# Antibody replacements against UPF0235 protein D0433_08540

Target, bacterial UPF0235 protein D0433_08540: MSGKYIAVYVHPRARQRRIALRGENRYEVWVPEAPADGAANKAVQRLLAEALTVAPSRLALIRGHTSRKKVFQLMSA

Starting antibody Fv (heavy chain HC and light chain LC, each numbered sequentially): VH: QVQLQQSGPELVKPGASVKMSCKASGYDITGYSIGWVKQRTGQGLEWIGEIAPKLNRAYYNEKFKDKATLTADKSSNTAYMQLSSLTSEDSAVYFCARYYISFDRVEFYWGQGTTVTVSS VL: DIELTQSPASLSASVGETVTITCRASGNIDDNLAWYQQKQGKSPQLLVYKASNLADGVPSRFSGSGSGTQYSLKINSLQPEDFGSYYCQHLPGEPPFTFGGGTKLEIK

Computed backbone of the complex, before any changes:
Amino acid sequence: MSGKYIAVYVHPRARQRRIALRGENRYEVWVPEAPADGAANKAVQRLLAEALTVAPSRLALIRGHTSRKKVFQLMSA
Amino acid sequence: QVQLQQSGPELVKPGASVKMSCKASGYDITGYSIGWVKQRTGQGLEWIGEIAPKLNRAYYNEKFKDKATLTADKSSNTAYMQLSSLTSEDSAVYFCARYYISFDRVEFYWGQGTTVTVSS
Amino acid sequence: DIELTQSPASLSASVGETVTITCRASGNIDDNLAWYQQKQGKSPQLLVYKASNLADGVPSRFSGSGSGTQYSLKINSLQPEDFGSYYCQHLPGEPPFTFGGGTKLEIK
Repeated sequence: MSGKYIAVYVHPRARQRRIALRGENRYEVWVPEAPADGAANKAVQRLLAEALTVAPSRLALIRGHTSRKKVFQLMSA
Repeated sequence: QVQLQQSGPELVKPGASVKMSCKASGYDITGYSIGWVKQRTGQGLEWIGEIAPKLNRAYYNEKFKDKATLTADKSSNTAYMQLSSLTSEDSAVYFCARYYISFDRVEFYWGQGTTVTVSS
Repeated sequence: DIELTQSPASLSASVGETVTITCRASGNIDDNLAWYQQKQGKSPQLLVYKASNLADGVPSRFSGSGSGTQYSLKINSLQPEDFGSYYCQHLPGEPPFTFGGGTKLEIK
């Protein structure tokens, strides 16, 4: 599976959803969901997919399932 | 070498609009959000908002959402801020900045500032 | 929105003295606090990030401390080049990234 890697720093329990660019394939993200039970991870995936205009299924969380520092892989269509 | 070069001083009349620029060199602005900060003479700093050029998204401090408009032009590698309906309260120095703070990376780049003077 | 109350608003001190500037947040900001020095006519320069980490190139006479809602910047053994204005900022926390009101430090 070939694709590019996207680094994301996550702020869970935020008041609003926001996304900022912090470099090539590097994002800072705010989501209202709590970090428990993967809710924040799913919210981050959806926000990132929306911002990049790709289907959420093209973004796989490959590192940082329990960390604010996450890595997603953007898979080829 | 990352640099943010801002446009020169503006002398404008009340009620007018002004658009200032923040030209990036040493990197491509499409990969980085740019924030904007206001400083009135002898007063503190206020965060206005930031733009994510690649995503065509701007986020504003509520105080400034009806005053400031943030845009970017990828082809000229330049971010812009327009201020509308100018009053004397808008006389200030305006900075653009690219910043990121995390435990493993600290990046701070500020423009030199654009002075706006609103006078009748 | 987080409000930052910075004190004192101004102070005068002699070369060699130690000064402390405080920044109080209206709610817990989890060490998401930066300190800046600004010389007249210049843009702000980062001194401290995440409450207590010195930025590269900043002299060790500067130190940041605090947690929760109470934060301080300490300058040991003031030097002539330390005069200017100092600001705290809630960053990277939750936007808006609010600044404190500033402290003008004058060297006698």

All structures and binding outcomes here are model predictions, and experiments might show otherwise.

## HC Y32F and HC K54P

Q: HC Tyr32 rests against target Arg22 and Gly23, while HC Lys54 touches Leu21 and hydrogen-bonds to Tyr27. Are Y32F and K54P predicted to improve on the reference (the best design so far, initially the starting one)?

A: No, a large step backward, with no reliable pose. Proline cannot make lysine's hydrogen bond and may strain the loop, though the missing tyrosine hydroxyl could also matter.

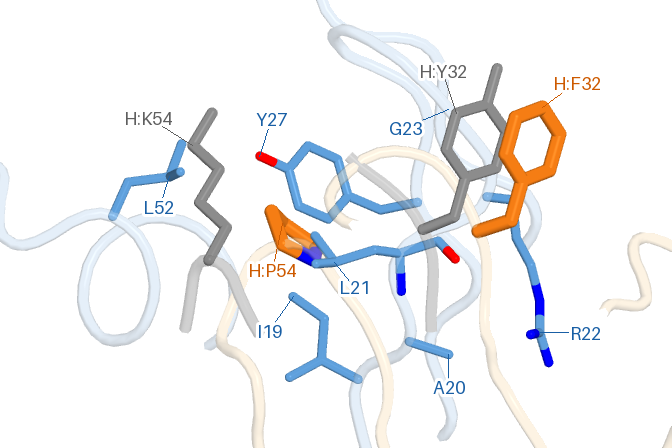
HC K54P and Y32F, overlaid on the earlier pose near target Leu21, Arg22, Gly23 and Tyr27, with old side chains gray, new ones orange and target residues blue. These views use one predicted model apiece and draw its polar contacts as dashes; only those that persist from model to model count as bonds in the text.

## HC A52W and HC Y100E

Q: HC Ala52 touches target Leu21, and HC Tyr100 lies against Arg22 and Arg26. Would A52W with Y100E be a predicted upgrade?

A: No, a severe downgrade. The model cannot place the antibody confidently. Tryptophan may be too bulky, and glutamate, despite complementing the arginines' charge, lacks tyrosine's flat packing surface.

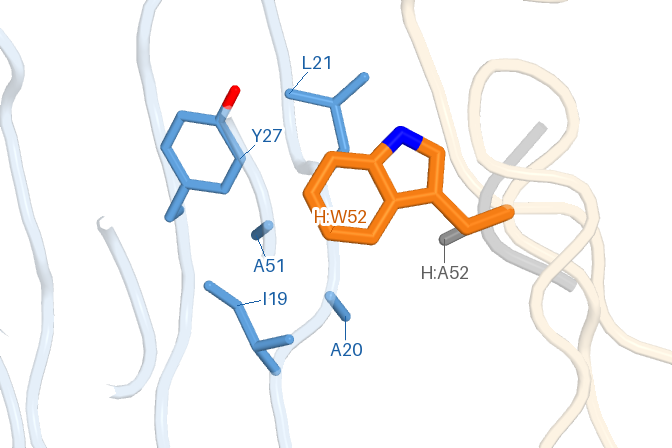
HC A52W near target Ile19, Leu21 and Tyr27.

## HC Y32S and HC R105K

Q: HC Tyr32 covers target Arg22 and Gly23, and HC Arg105 touches the similarly charged Arg26. With Y32S and R105K, does predicted binding match, exceed or fall short of the reference?

A: It falls far short. Ser32 only grazes the target, and Lys105 has no lasting contact. HC Ile101 gains a backbone hydrogen bond with target Arg22, but HC Ala52 and Leu55 leave Leu21, suggesting that the loops sit differently.

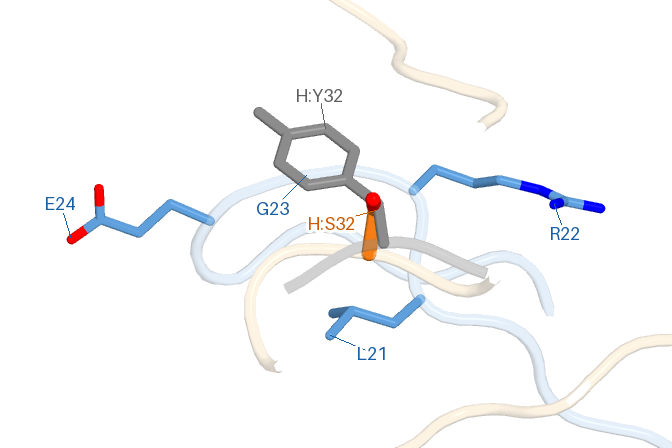
HC Y32S beside target Leu21 through Glu24.

## HC S102T and LC P95A

Q: HC Ser102 has no stable contact. LC Pro95 touches target Arg18 and Trp30, and its backbone hydrogen-bonds to Arg15. Is the predicted effect of S102T and P95A on affinity positive, negative or null?

A: Positive, and this becomes the reference. Thr102 meets target Tyr9, while Ala95 only brushes Arg18. LC Phe97 now touches that arginine, and HC Glu50 moves its salt bridge there from Arg22. Threonine's extra methyl group may help, but the trial cannot separate the replacements.

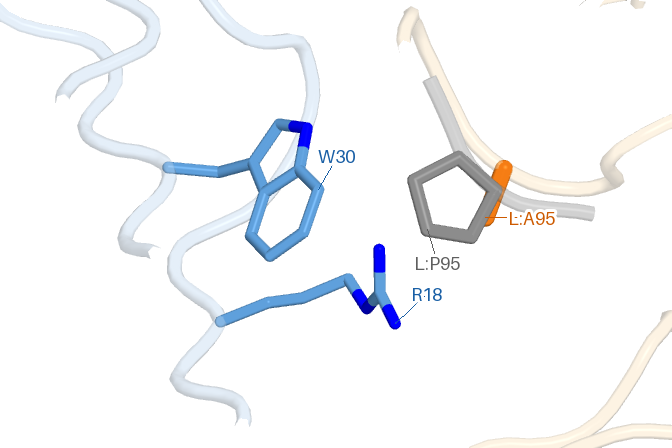
LC P95A with target Arg18 and Trp30.

## HC S33N and HC R105W

Q: HC Ser33 hydrogen-bonds to the backbone of target Leu21, and HC Arg105 leans on Arg26. Should S33N and R105W improve on the reference in the model?

A: No, a step backward. Asn33 keeps the hydrogen bonds and adds contact with target Ala20, while Trp105 scarcely reaches Arg26. These contacts do not clearly explain the decline.

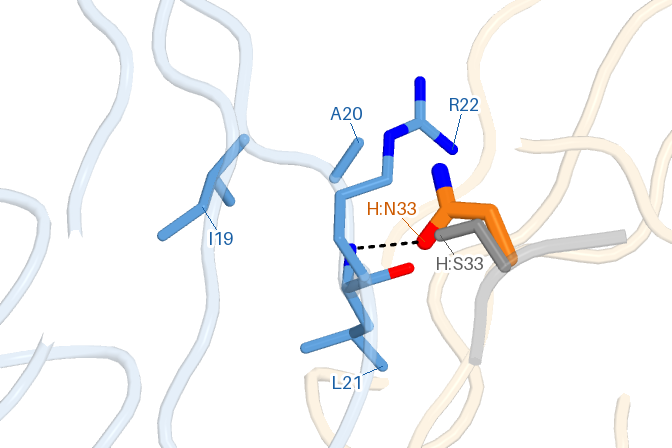
HC S33N alongside target Ile19 through Arg22.

## HC Y32T and HC Y100H

Q: HC Tyr32 and Tyr100 both contact target Arg22, also reaching Gly23 and Arg26 respectively. Suppose Y32T and Y100H are swapped in: is that a predicted upgrade?

A: No, a major downgrade. Thr32 keeps only target Arg22, and His100 skims Arg22 and Gly23. Hydrogen bonds from HC Gly31 to target Gly23 and from HC Lys54 to Tyr27 disappear. The smaller side chains probably support this stretch less well.

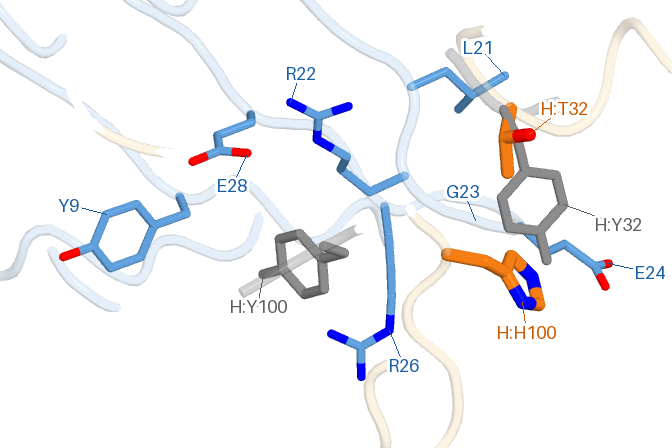
HC Y32T and Y100H around target Arg22, Gly23 and Arg26.

## HC E50D and HC R105E

Q: HC Glu50 forms a salt bridge with target Arg18, and HC Arg105 sits against Arg26. Is the E50D, R105E variant expected to retain, exceed or fall short of the reference's binding?

A: It roughly retains it, and the reference stands. Asp50 keeps its bridge, and Glu105 turns a like-charge pairing with target Arg26 into another. HC Phe103 loses target Lys69, which may offset the gain. Exposed salt bridges also often add little, because water competes for the charges.

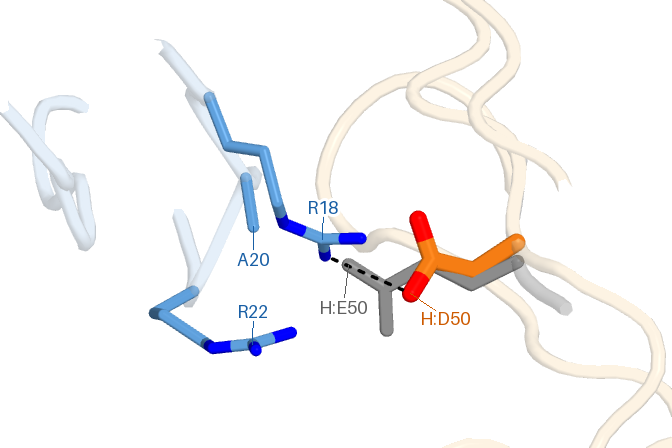
HC E50D near target Arg18, Ala20 and Arg22.

## HC G31N and HC E50Y

Q: HC Gly31 shares a backbone hydrogen bond with target Gly23, and HC Glu50 pairs with Arg18. What is the predicted effect of G31N and E50Y on affinity?

A: Strongly negative, and no dependable pose emerges. Tyrosine may crowd a site that accommodates either acidic residue, although Asn31 could share the blame.

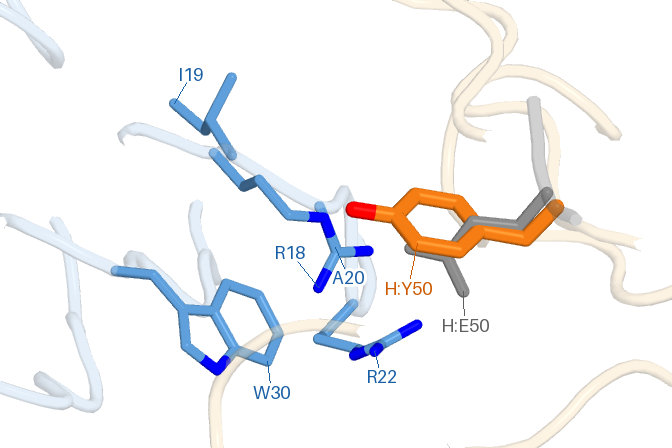
HC E50Y, superimposed on the earlier pose near target Arg18, Arg22 and Trp30.

## HC G31E and LC A95P

Q: HC Gly31 bonds to target Gly23 through its backbone, and LC Ala95 hardly contacts Arg18. Are G31E and A95P a predicted improvement?

A: Yes, an improvement, and both enter the reference. Glu31 keeps the backbone bond and adds packing against target Gly23 and Glu24, while the restored Pro95 again meets Arg18 and Trp30. This extra packing may explain the gain, which comes even though HC Glu50 loses its salt bridge.

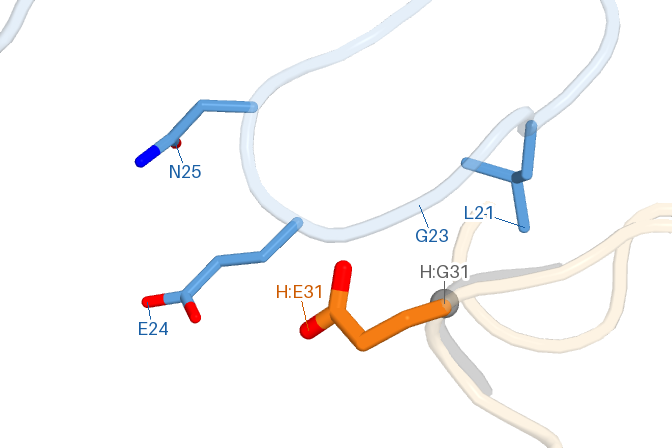
HC G31E beside target Gly23, Glu24 and Asn25.

## HC F103T and LC P92T

Q: HC Phe103 lies on target Val8 and Tyr9, and LC Pro92 just brushes Glu28. Would swapping in F103T and P92T upgrade predicted binding?

A: No, a downgrade. Neither threonine holds a contact, and HC Thr102 loses target Tyr9. Threonine is probably too short to replace the aromatic ring on this strand, though losing proline's rigidity may contribute.

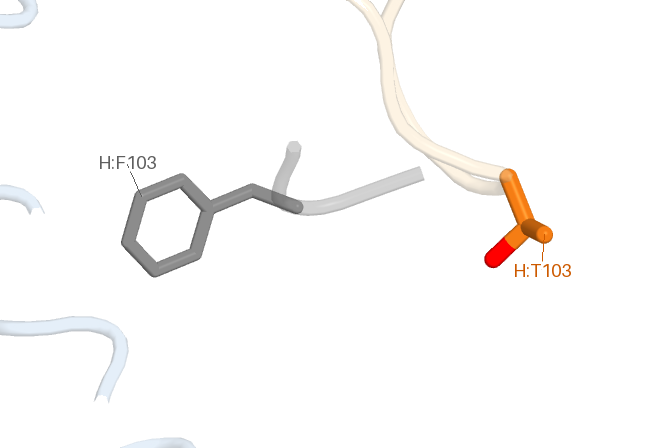
HC F103T, with the old binder overlaid on the new pose and no target residue near enough to draw.

## HC Y32R and HC T102S

Q: HC Tyr32 contacts target Arg22 and Gly23, and HC Thr102 touches Tyr9 and Glu28. With Y32R and T102S, does modelled binding match, exceed or fall short of the reference?

A: It falls far short, without a trustworthy pose. Arg32 would bring positive charge beside target Arg22. It is the likelier cause, since the starting design docks with Ser102.

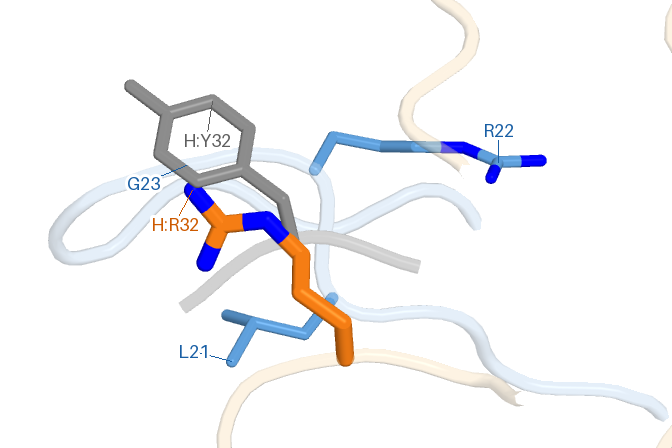
HC Y32R next to target Leu21, Arg22 and Gly23.

## HC Y32R and HC R57F

Q: HC Tyr32 rests on target Arg22 and Gly23, and HC Arg57 on Ile19. Is the computed effect of Y32R with R57F positive, negative or null?

A: Sharply negative, and the placement is again uncertain. Two different partners giving the same result points toward Arg32 and leaves the effect of Phe57 unknown.

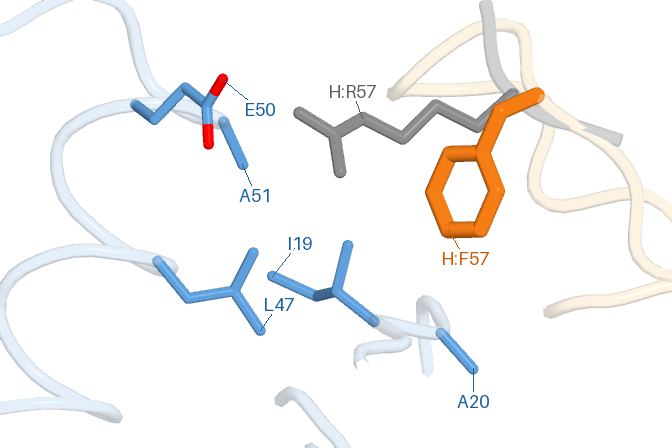
HC R57F, laid onto the earlier pose near target Ile19, Glu50 and Ala51.

## HC Y32Q and HC L55R

Q: HC Tyr32 meets target Arg22 and Gly23, while HC Leu55 nestles among Ile19, Leu21 and Ala51. Are Y32Q and L55R expected to improve on the reference?

A: No, a large step backward, with no convincing pose. Arginine would push a charge into a hydrophobic patch, and flexible glutamine may not reproduce tyrosine's fit.

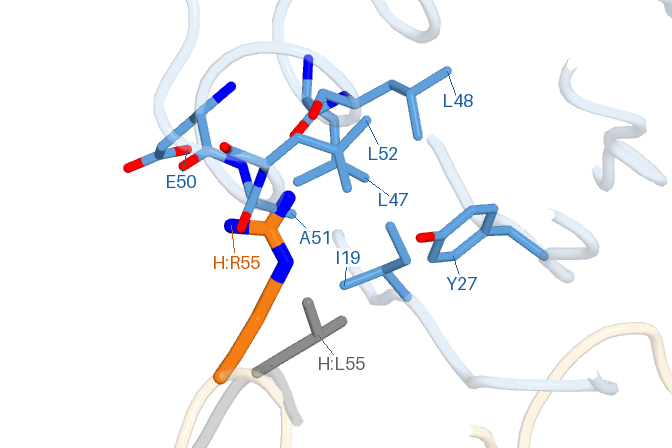
HC L55R, overlaid on the earlier pose near target Ile19, Tyr27 and Ala51.

## HC D104S and LC P95R

Q: HC Asp104 forms a salt bridge with target Lys69, and LC Pro95 sits against Arg18 and Trp30. Would D104S with P95R be a predicted upgrade?

A: No, a steep downgrade, and the model settles on no clear pose. Serine cannot make the salt bridge, and a long, positive side chain beside target Arg18 may bring crowding and repulsion.

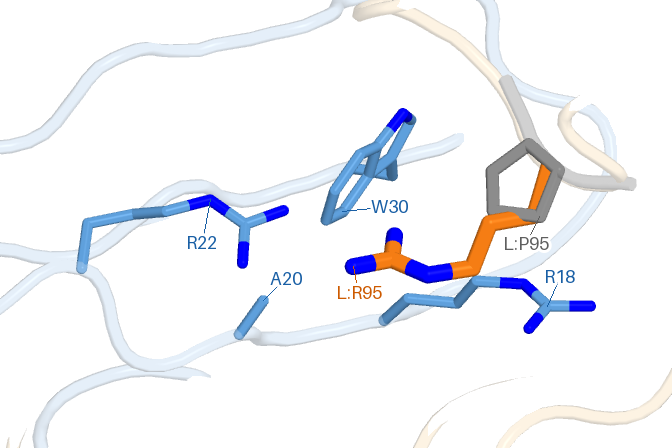
LC P95R, superimposed on the earlier pose near target Arg18 and Trp30.

## HC T30W and HC L55V

Q: HC Thr30 grazes target Leu21, and HC Leu55 contacts Ile19, Leu21 and Ala51. Does the T30W, L55V variant retain, exceed or fall short of the reference's predicted binding?

A: It exceeds it and becomes the reference. HC Trp30 also only grazes target Leu21, and Val55 keeps Leu21 and Ala51 but not Ile19. Elsewhere, LC Glu94 gains a salt bridge with target Arg15, while HC Thr102 leaves Tyr9. Valine preserves the hydrophobic match, but the local contacts do not explain the gain.

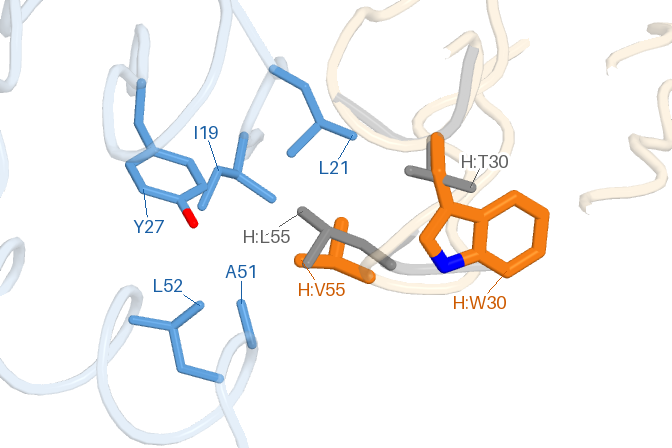
HC L55V and T30W near target Ile19, Leu21 and Ala51.

## HC Y32W and HC A52W

Q: HC Tyr32 lies over target Arg22 and Gly23, and HC Ala52 against Leu21. Is the predicted effect of Y32W and A52W positive, negative or null?

A: Strongly negative, with no reliable pose. The two large rings may crowd the target strand and keep the antibody from reaching its backbone.

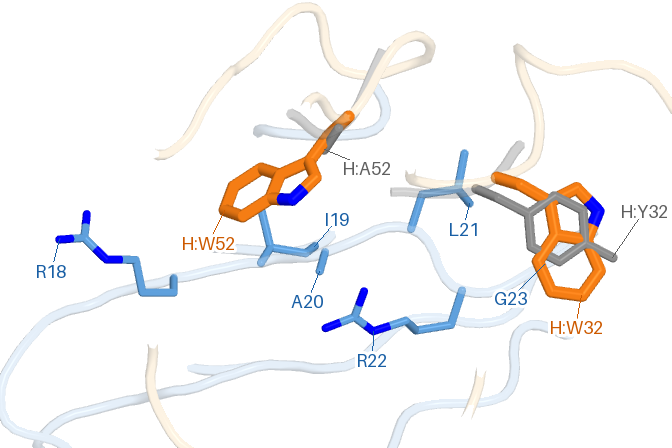
HC A52W and Y32W along target Arg18 through Gly23.

## What the target wants

The best design comes from the T30W, L55V trial and is predicted to bind far better than the start. It carries HC T30W, G31E, L55V and S102T, with LC Pro95 restored.

Final sequence: VH: QVQLQQSGPELVKPGASVKMSCKASGYDIWEYSIGWVKQRTGQGLEWIGEIAPKVNRAYYNEKFKDKATLTADKSSNTAYMQLSSLTSEDSAVYFCARYYITFDRVEFYWGQGTTVTVSS VL: DIELTQSPASLSASVGETVTITCRASGNIDDNLAWYQQKQGKSPQLLVYKASNLADGVPSRFSGSGSGTQYSLKINSLQPEDFGSYYCQHLPGEPPFTFGGGTKLEIK

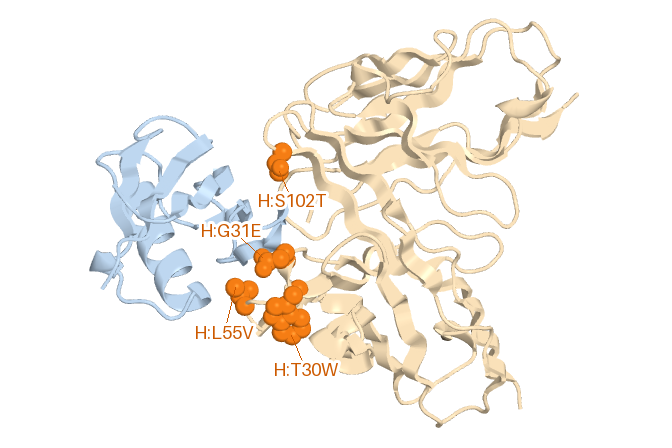
The whole final complex, with the target pale blue, the binder pale orange and side chains that differ from the start as orange spheres.

The predictions favor close pairing with the target backbone: HC Glu31 with Gly23, Ser33 with Leu21, Tyr59 with Ile19 and Tyr100 with Arg22. They also favor tyrosine at HC 32, against target Arg22 and Gly23. Every variant that replaces it fares far worse, even with another aromatic residue, although each carries a second replacement.

Around target Leu21 and Ala51, compact nonpolar residues such as HC Ala52 and Val55 appear to fit, with HC Lys54 hydrogen-bonding to Tyr27. Target Val8 and Tyr9 seem to suit the ring of HC Phe103, with HC Thr102 nearby on Glu28. LC Pro95 covers target Arg18 and Trp30. Opposite charges complete the modelled interface: LC Asp1 and Glu94 with target Arg15, and HC Asp104 and Arg57 with target Lys69 and Glu50 respectively.

The predictions discourage bulky rings at HC 50 and 52, proline at HC 54, and arginine at HC 32, HC 55 or LC 95, though all these lessons come from paired replacements. An added salt bridge does not guarantee better predicted binding.